Design review of a minibinder against thymidylate synthase

The target is thymidylate synthase from a Thermoplasmatales archaeon: MDIVFIDAVDIPDAWFQVISNILDRGRRYKVQHGSFVGEDRIELDFAVIKIKYPYSEPYDLMLPQIPVSLGIPNPVANGYVEEYLPYLMTDHVKPNEEYTYGSRIVPQLQHFIDLLKNTPNTNQAVIQVAQPSDRKLQDPPCLRELGLKIVDGKLHMFPSFRSWCAYNGFPANLAGLAVLQKYIADEIGIDIGEMIATSKGLHIYGYAEEVTKIRCYWNKKDGK

The starting binder is: NSVRKFFKSEKDLEKFKAKLLEKIRKEENFDEKLKLKAENLANNVKTLDDLTELINKYFLGAGDVSEEKIGIVLGKAYLEWIKEQQ

Structure prediction before any mutation:
């Protein structure tokens, strides 16, 4: 088991370190089940990603920006965080959706805000996104839970992902979650702290390998 | 932006759209609903600015699963295109 620890300044820095570690340390296998059967994956065994400053305004500052000279679009389009927030931070579910993250998160928010206000040293604050019945779904939620903890008067968040596409999903999900973290911190009346994300399934697909190498400036002596 | 520099004329637009539509029609991982959605997105591109916006929005995409699959096909088409321009 190769455990990857990443210490990052912000989400764009975390993204760069993650994709670099996937290219260097990832295990290669072919997907045999789910929505992407037949695609190759390059996946980390287990990753812990610490982000010192997860939240920034305007929201596009939380997204990786590809240097213009590379001729490659950004992995997440500018303005996407604003489009994503309703999925994460409202309980609205469209007719064609079985659930949203918000439909599971929003009903729990007031309880944990009150708990953290009343008992700042608690280790019991965990927003449950996944539920046992999800094992029956073809695509169970990738986000499993959100841990919350006050350390040195600041609100830290601990997202856990079972399967996580690093090229696009990682920065998009974390930027949205950073907005949620800021919201919860404001409701408690304290400053935002760090974000510590974990995953046993952080990967890129083989079709993203070339663009990942272009972004990382891997030269031929590094085994590209 | 940087994507626009690889499309010099309306001839490039039509060539790329043709390549993209061919990839969509040949994609084995697309059901009929997804093929129709992808074809509509490609056919709605009328200008080089439309094409640039489509590529920037969907490149290897961060959306729902259907949009991500479309983004994969679009991204592969774009990466092939930029190699051909070198």
């Amino acid at each position: 088991m190769d455990i990857v620890f990443i210490d990052a300044v912000d989400i764009p820095d975390a993204w760069f370190q993650v994709i670099s570690n996937i290219l260097d340390r990832g295990r290669r296998y072919k997907v045999q089940h789910g929505s992407f059967v037949g695609e190759d994956r390059i996946e980390l065994d287990f990753a812990v990603i610490k982000i010192k400053y997860p939240y920034s305004e305007p929201y596009d500052l939380m997204l990786p920006q590809i240097p213009v000279s590379l001729g490659i679009p950004n992995p997440v389009a500018n303005g996407y965080v604003e489009e994503y927030l309703p999925y994460l931070m409202t309980d609205h579910v469209k007719p064609n959706e079985e659930y949203t993250y918000g439909s599971r998160i929003v009903p729990q928010l007031q309880h944990f805000i009150d708990l953290l206000k009343n008992t700042p040293n608690t280790n019991q604050a965990v927003i449950q996104v996944a539920q046992p019945s999800d094992r029956k779904l073809q695509d169970p939620p990738c986000l499993r839970e959100l841990g919350l903890k006050i350390v040195d008067g600041k609100l830290h968040m601990f997202p856990s992902f079972r399967s996580w596409c690093a090229y696009n999903g990682f920065p998009a999900n974390l930027a949205g979650l950073a907005v949620l973290q800021k919201y919860i911190a404001d409701e408690i009346g304290i400053d935002i702290g760090e974000m510590i994300a974990t995953s046993k399934g952080l990967h890129i697909y083989g079709y993203a390998e070339e663009v990942t190498k272009i972004r990382c400036y891997w030269n031929k002596k590094d085994g590209k | 932006n940087s994507v626009r520099k690889f499309f010099k004329s309306e001839k490039d637009l039509e060539k790329f759209k043709a390549k993209l539509l061919e990839k969509i029609r040949k994609e084995e991982n697309f059901d009929e609903k997804l093929k129709l959605k992808a074809e509509n997105l490609a056919n709605n591109v009328k200008t080089l600015d439309d094409l640039t916006e489509l590529i920037n929005k969907y490149f290897l995409g961060a959306g729902d699963v259907s949009e991500e699959k479309i983004g994969i096909v679009l991204g592969k088409a774009y990466l092939e295109w930029i190699k051909e321009q070198q």

Every structure and every effect on binding described here comes from computation rather than experiment.

The N29→K + L79→F change seems to hurt predicted binding. Binder loop residue N29 only grazes target V37, whereas lysine hydrogen-bonds to its backbone and forms a salt bridge with target E39. F79, in helix 5, just reaches target Y207. Binder S2, V3 and F59 lose packing against target V68, P73 and I72 respectively, which may offset the gains. The starting sequence remains the working design.

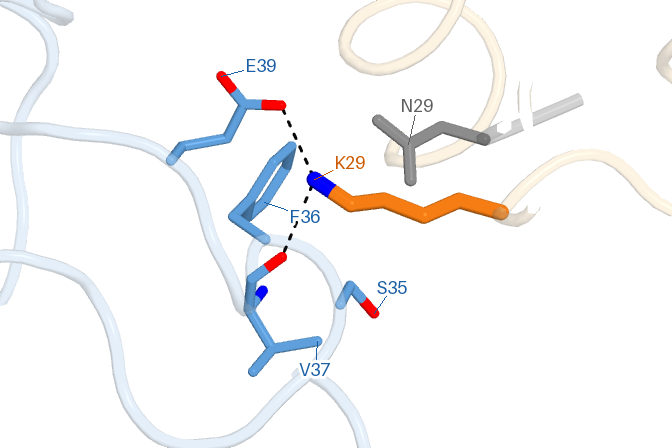
N29→K near target S35, F36, V37 and E39, with the old side chain gray, the new one orange and target residues blue. Only one of the repeated predictions is pictured each time, with dashes for its possible hydrogen bonds; only those that persist from model to model count as bonds in the text.

Under K5→R + I72→F, predicted affinity goes down. K5, in binder helix 1, has little contact, but I72, in helix 5, rests against target F36 and Y207. Phenylalanine may be too bulky beside those rings, though the variant has no reliable pose to confirm this.

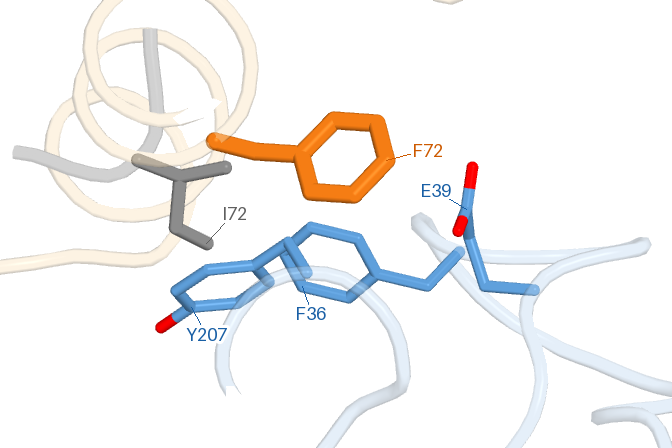
I72→F beside target F36, E39 and Y207.

With Y78→W + I82→S built into helix 5, the binder is expected to be a looser partner. Tryptophan keeps the packing on target P73 but loses tyrosine's hydrogen bond to the backbone of target G71, and the binder shifts. Position 82 makes no steady contact either way, so the missing hydroxyl is a plausible cause.

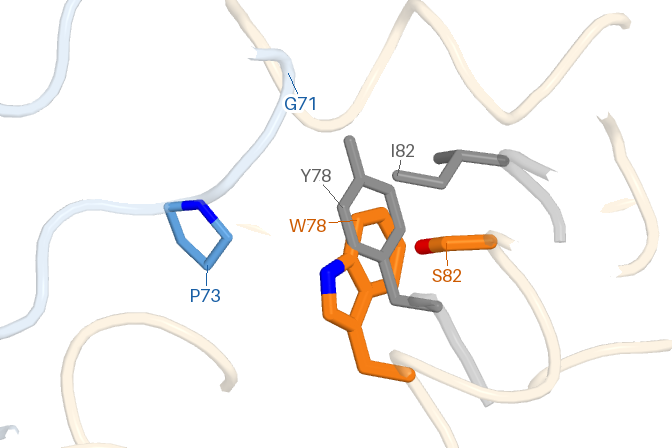
Y78→W + I82→S with target G71 and P73.

The N43→E + E67→Q + K76→E + I82→V variant is predicted to bind worse. Of these binder residues, only K76 in helix 5 has a steady contact, with target Y207. Glutamate there could repel nearby target E39, but the variant's placement is uncertain.

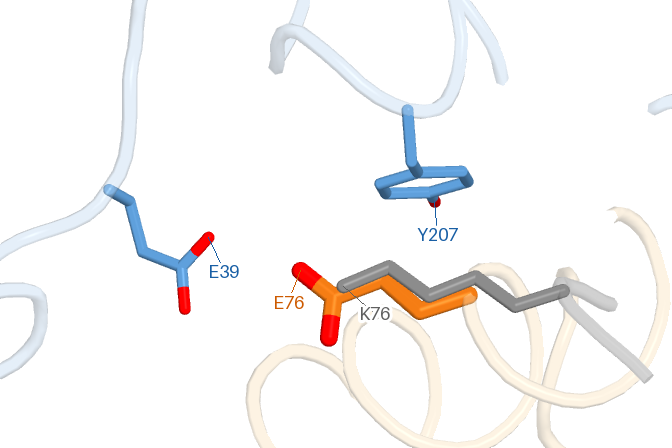
K76→E near target E39 and Y207.

The E68→Y + Y78→R change seems to hurt modelled binding badly. It replaces helix 5 residues that touch target F36 and the target's G71–P73 loop. Losing the ring and hydroxyl of binder Y78 may matter, but no dependable complex emerges to show it.

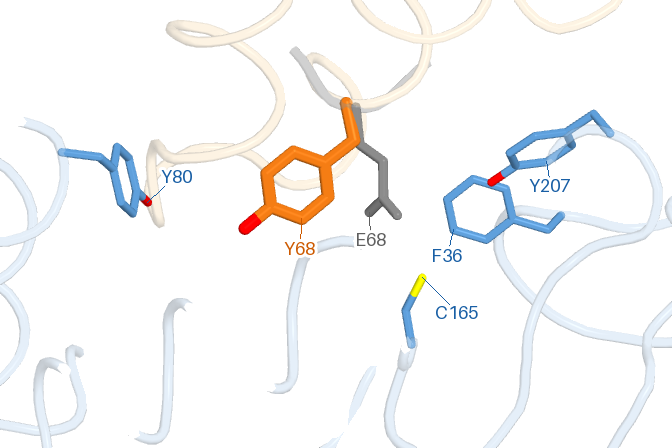
E68→Y, overlaid on the earlier pose, with target F36, Y80, C165 and Y207.

Under L60→I + E68→L + K69→F + I72→E, computed affinity drops sharply. Binder loop residue L60 originally lies against target Y167, Y207 and A208, while the helix 5 residues cover target S35, F36 and Y207. The new arrangement is unresolved, though burying glutamate against aromatic rings would probably be costly.

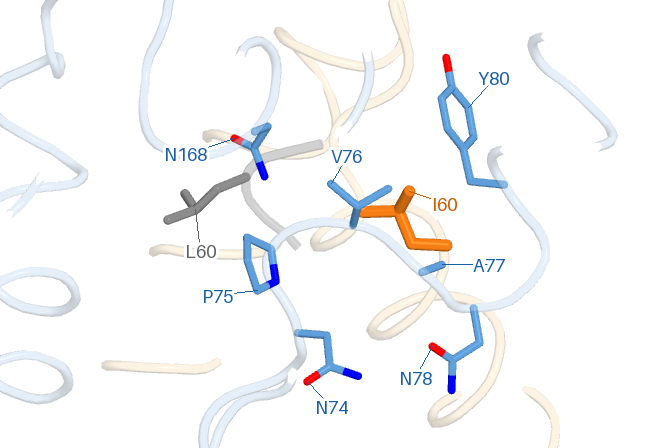
L60→I, overlaid on the earlier pose, near target V76, Y80 and N168.

Adding S2→W + G61→Y is predicted to loosen the binder's hold. S2, in helix 1, touches target V68, and loop residue G61 skims target N168. Either site may lack room for a large ring, but the variant cannot be placed with confidence.

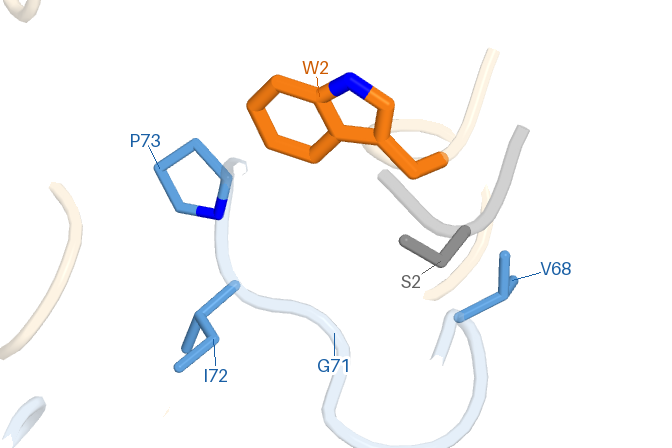
S2→W near target V68, G71, I72 and P73.

The S2→H + K76→R variant also binds worse in the prediction. It enlarges the binder residues facing target V68 and Y207 while keeping the positive charge at 76. Without a trustworthy pose, the contacts offer no explanation.

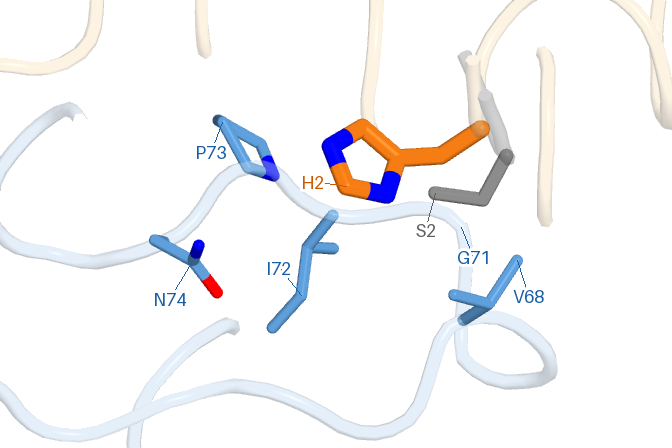
S2→H beside target V68 and G71 through N74.

The A62→L + L79→V change seems to help predicted binding. Binder loop residue A62 scarcely reaches target V76, Y80 and N168, whereas leucine packs against them and target A172, apparently filling a largely nonpolar hollow. V79 gains a contact with target E210 that leucine lacked, and binder N1 takes over from S2 at target V68. Either substitution could contribute, and both enter the working design.

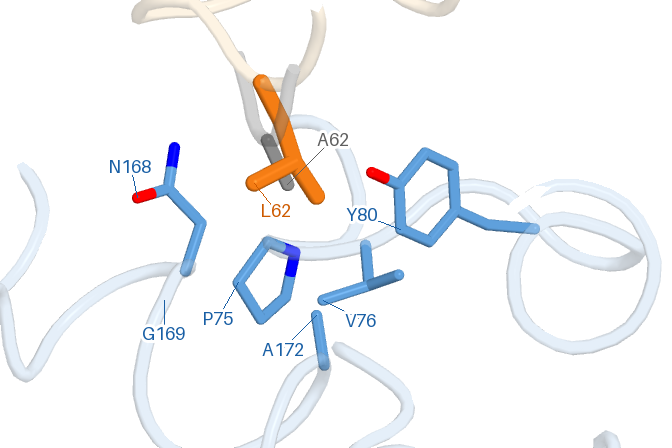
A62→L among target V76, Y80, N168 and A172.

Under I55→V + Y58→K + V65→I + E68→K, predicted affinity goes up. In binder helix 4, V55 keeps isoleucine's contact with target P73, and position 58 still has no steady partner. In helix 5, I65 brushes target S35, while K68 gives up the packing on target F36. Binder L60 and L62 also lose some interactions, so the contacts do not explain the gain. The added positive charge might suit the site's acidic residues. All four substitutions are carried forward.

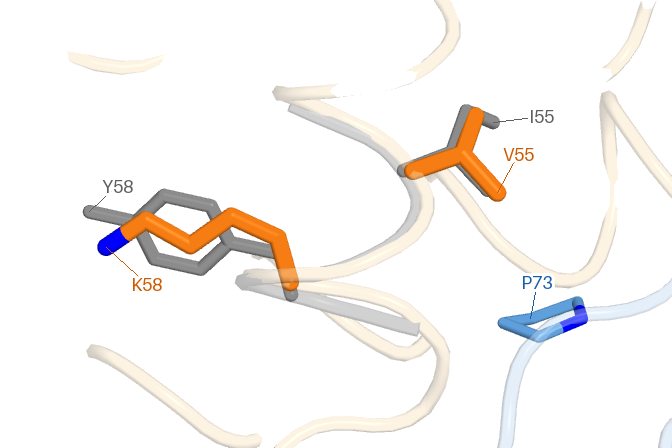
I55→V + Y58→K with target P73.

If F59→W + V79→A is introduced, the target is expected to find the binder a much looser partner. At loop position 59, tryptophan touches target P73, Y167 and V211, just as phenylalanine does. A79 loses valine's packing on target E210, and binder K83 loses that contact too. The weakened helix 5 contact, a poorer fit of the larger ring, or both could be responsible.

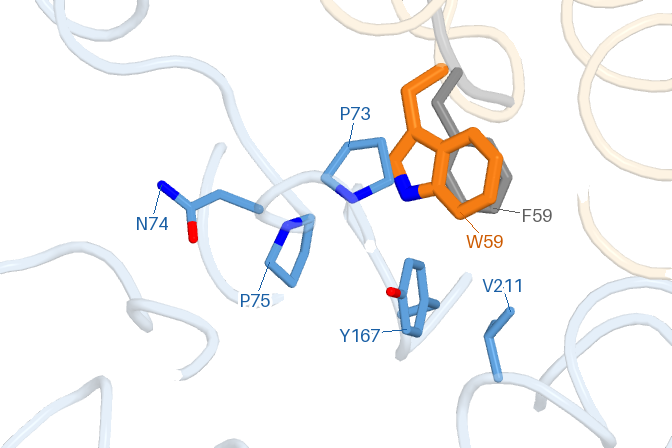
F59→W against target P73, Y167 and V211.

The F6→Q + I72→L variant is modelled as binding worse. Glutamine in helix 1 retains little of phenylalanine's contact with target G71. Binder L72 still meets target Y207 but trades target F36 for E39, suggesting that isoleucine's shape better suits the aromatic pair.

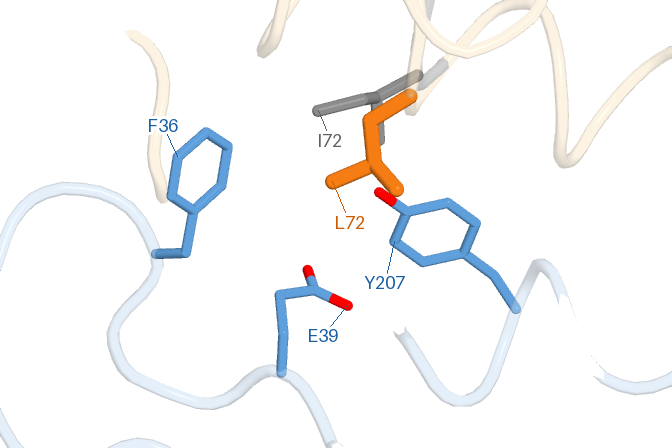
I72→L beside target F36, E39 and Y207.

The N43→P + L62→I change seems to do predicted binding serious harm. Binder N43 has no steady target contact, but proline could disrupt helix 3. Isoleucine branches nearer the backbone than leucine and may fit poorly against target V76, Y80 and N168. The pose is too uncertain to test either idea.

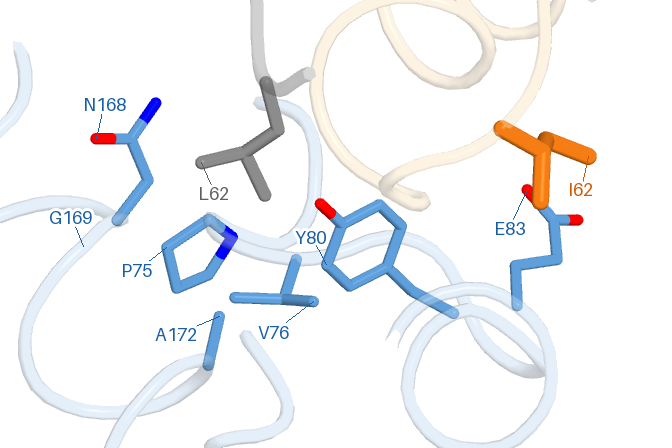
L62→I, overlaid on the earlier pose, among target V76, Y80, N168 and A172.

Under F59→A + K76→P + Y78→F + K83→F, computed affinity falls steeply. The binder loses the ring that meets target P73, Y167 and V211, the lysine now paired with target E39, the hydroxyl directed at target G71 and the lysine touching target E210. Proline may also distort helix 5. No reliable pose results, and the effects cannot be separated.

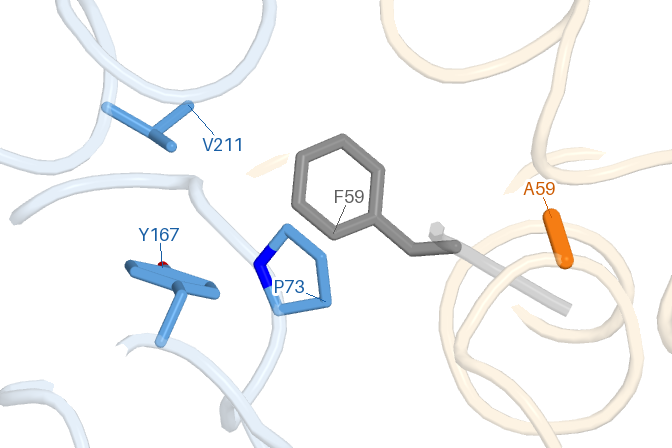
F59→A, overlaid on the earlier pose, with target P73, Y167 and V211.

With F6→I + L60→G, the binder is predicted to become a tighter partner. I6 preserves the packing on target G71, while G60 gives up leucine's packing on target Y167 and Y207. Binder S2 replaces N1 in touching target V68 and hydrogen-bonding to the backbone of target I72. Glycine's flexibility may let neighboring F59 and L62 settle better, although its effect is not isolated. Both substitutions join the working design.

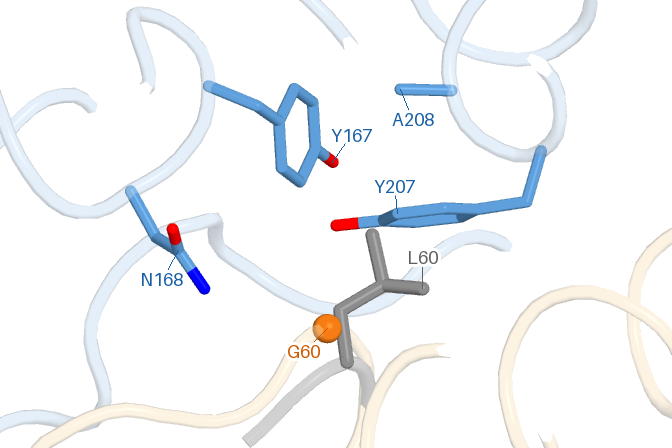
L60→G near target Y167, N168, Y207 and A208.

The F59→L + L62→A variant is predicted to bind far worse. Binder L59 keeps target P73 and Y207 but no longer reaches Y167 or V211. A62 keeps target Y80 but loses V76, N168 and A172. Shrinking both loop side chains probably leaves too much nonpolar surface uncovered.

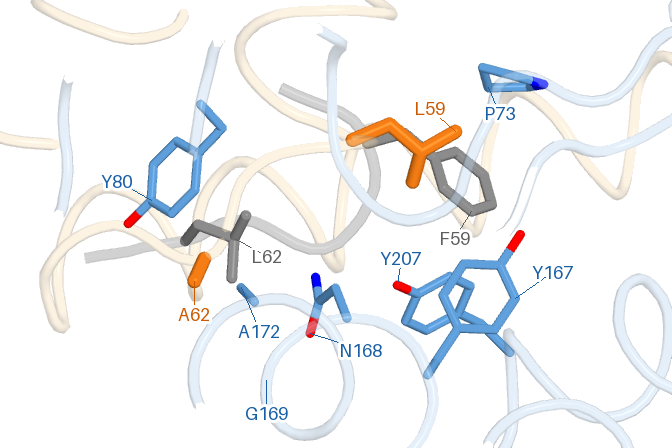
F59→L + L62→A with target P73, Y80, Y167, A172 and Y207.

The L62→A + I65→D change seems to hurt computed binding greatly. Alanine again holds only target Y80, this time with a backbone hydrogen bond as well. Binder D65 keeps isoleucine's contacts with target F36 and D139 and adds a hydrogen bond to target S35, but it brings a negative charge close to D139. Lost packing and repulsion may both contribute.

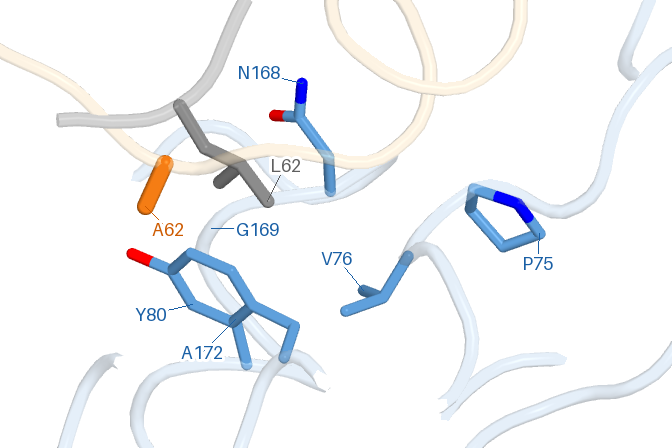
L62→A among target V76, Y80, N168 and A172.

The best design carries F6→I + I55→V + Y58→K + L60→G + A62→L + V65→I + E68→K + L79→V. Its interface is modelled with confidence, and it is predicted to bind far better than the start.

Its sequence is: NSVRKIFKSEKDLEKFKAKLLEKIRKEENFDEKLKLKAENLANNVKTLDDLTELVNKKFGGLGDISEKKIGIVLGKAYVEWIKEQQ

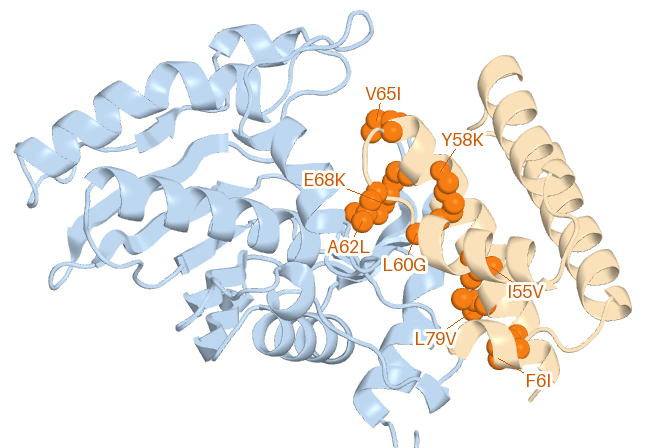
The whole final complex, with the target pale blue, the binder pale orange and side chains that differ from the start as orange spheres.

The predictions favor a binder loop with two hydrophobic anchors: phenylalanine at 59 against target P73, Y167, Y207 and V211, and leucine at 62 against target V76, Y80, N168 and A172. Glycines suit the positions between them, where the G61 backbone hydrogen-bonds to target N168.

Along helix 5, they favor isoleucines at 65 and 72 against target F36, with the latter also reaching target Y205 and Y207. Lysine at 76 pairs with target E39, tyrosine at 78 hydrogen-bonds to the backbone of target G71, and binder V79 and K83 rest on target E210. In helix 1, a small serine at 2 and a nonpolar residue at 6 suit the target's V68–P73 stretch.

The predictions argue against resizing or reshaping the anchors, replacing binder I72 or Y78, putting rings at binder position 2, and placing acids near target E39 or D139. Every design changes several residues at once, so these preferences for individual positions remain inferences.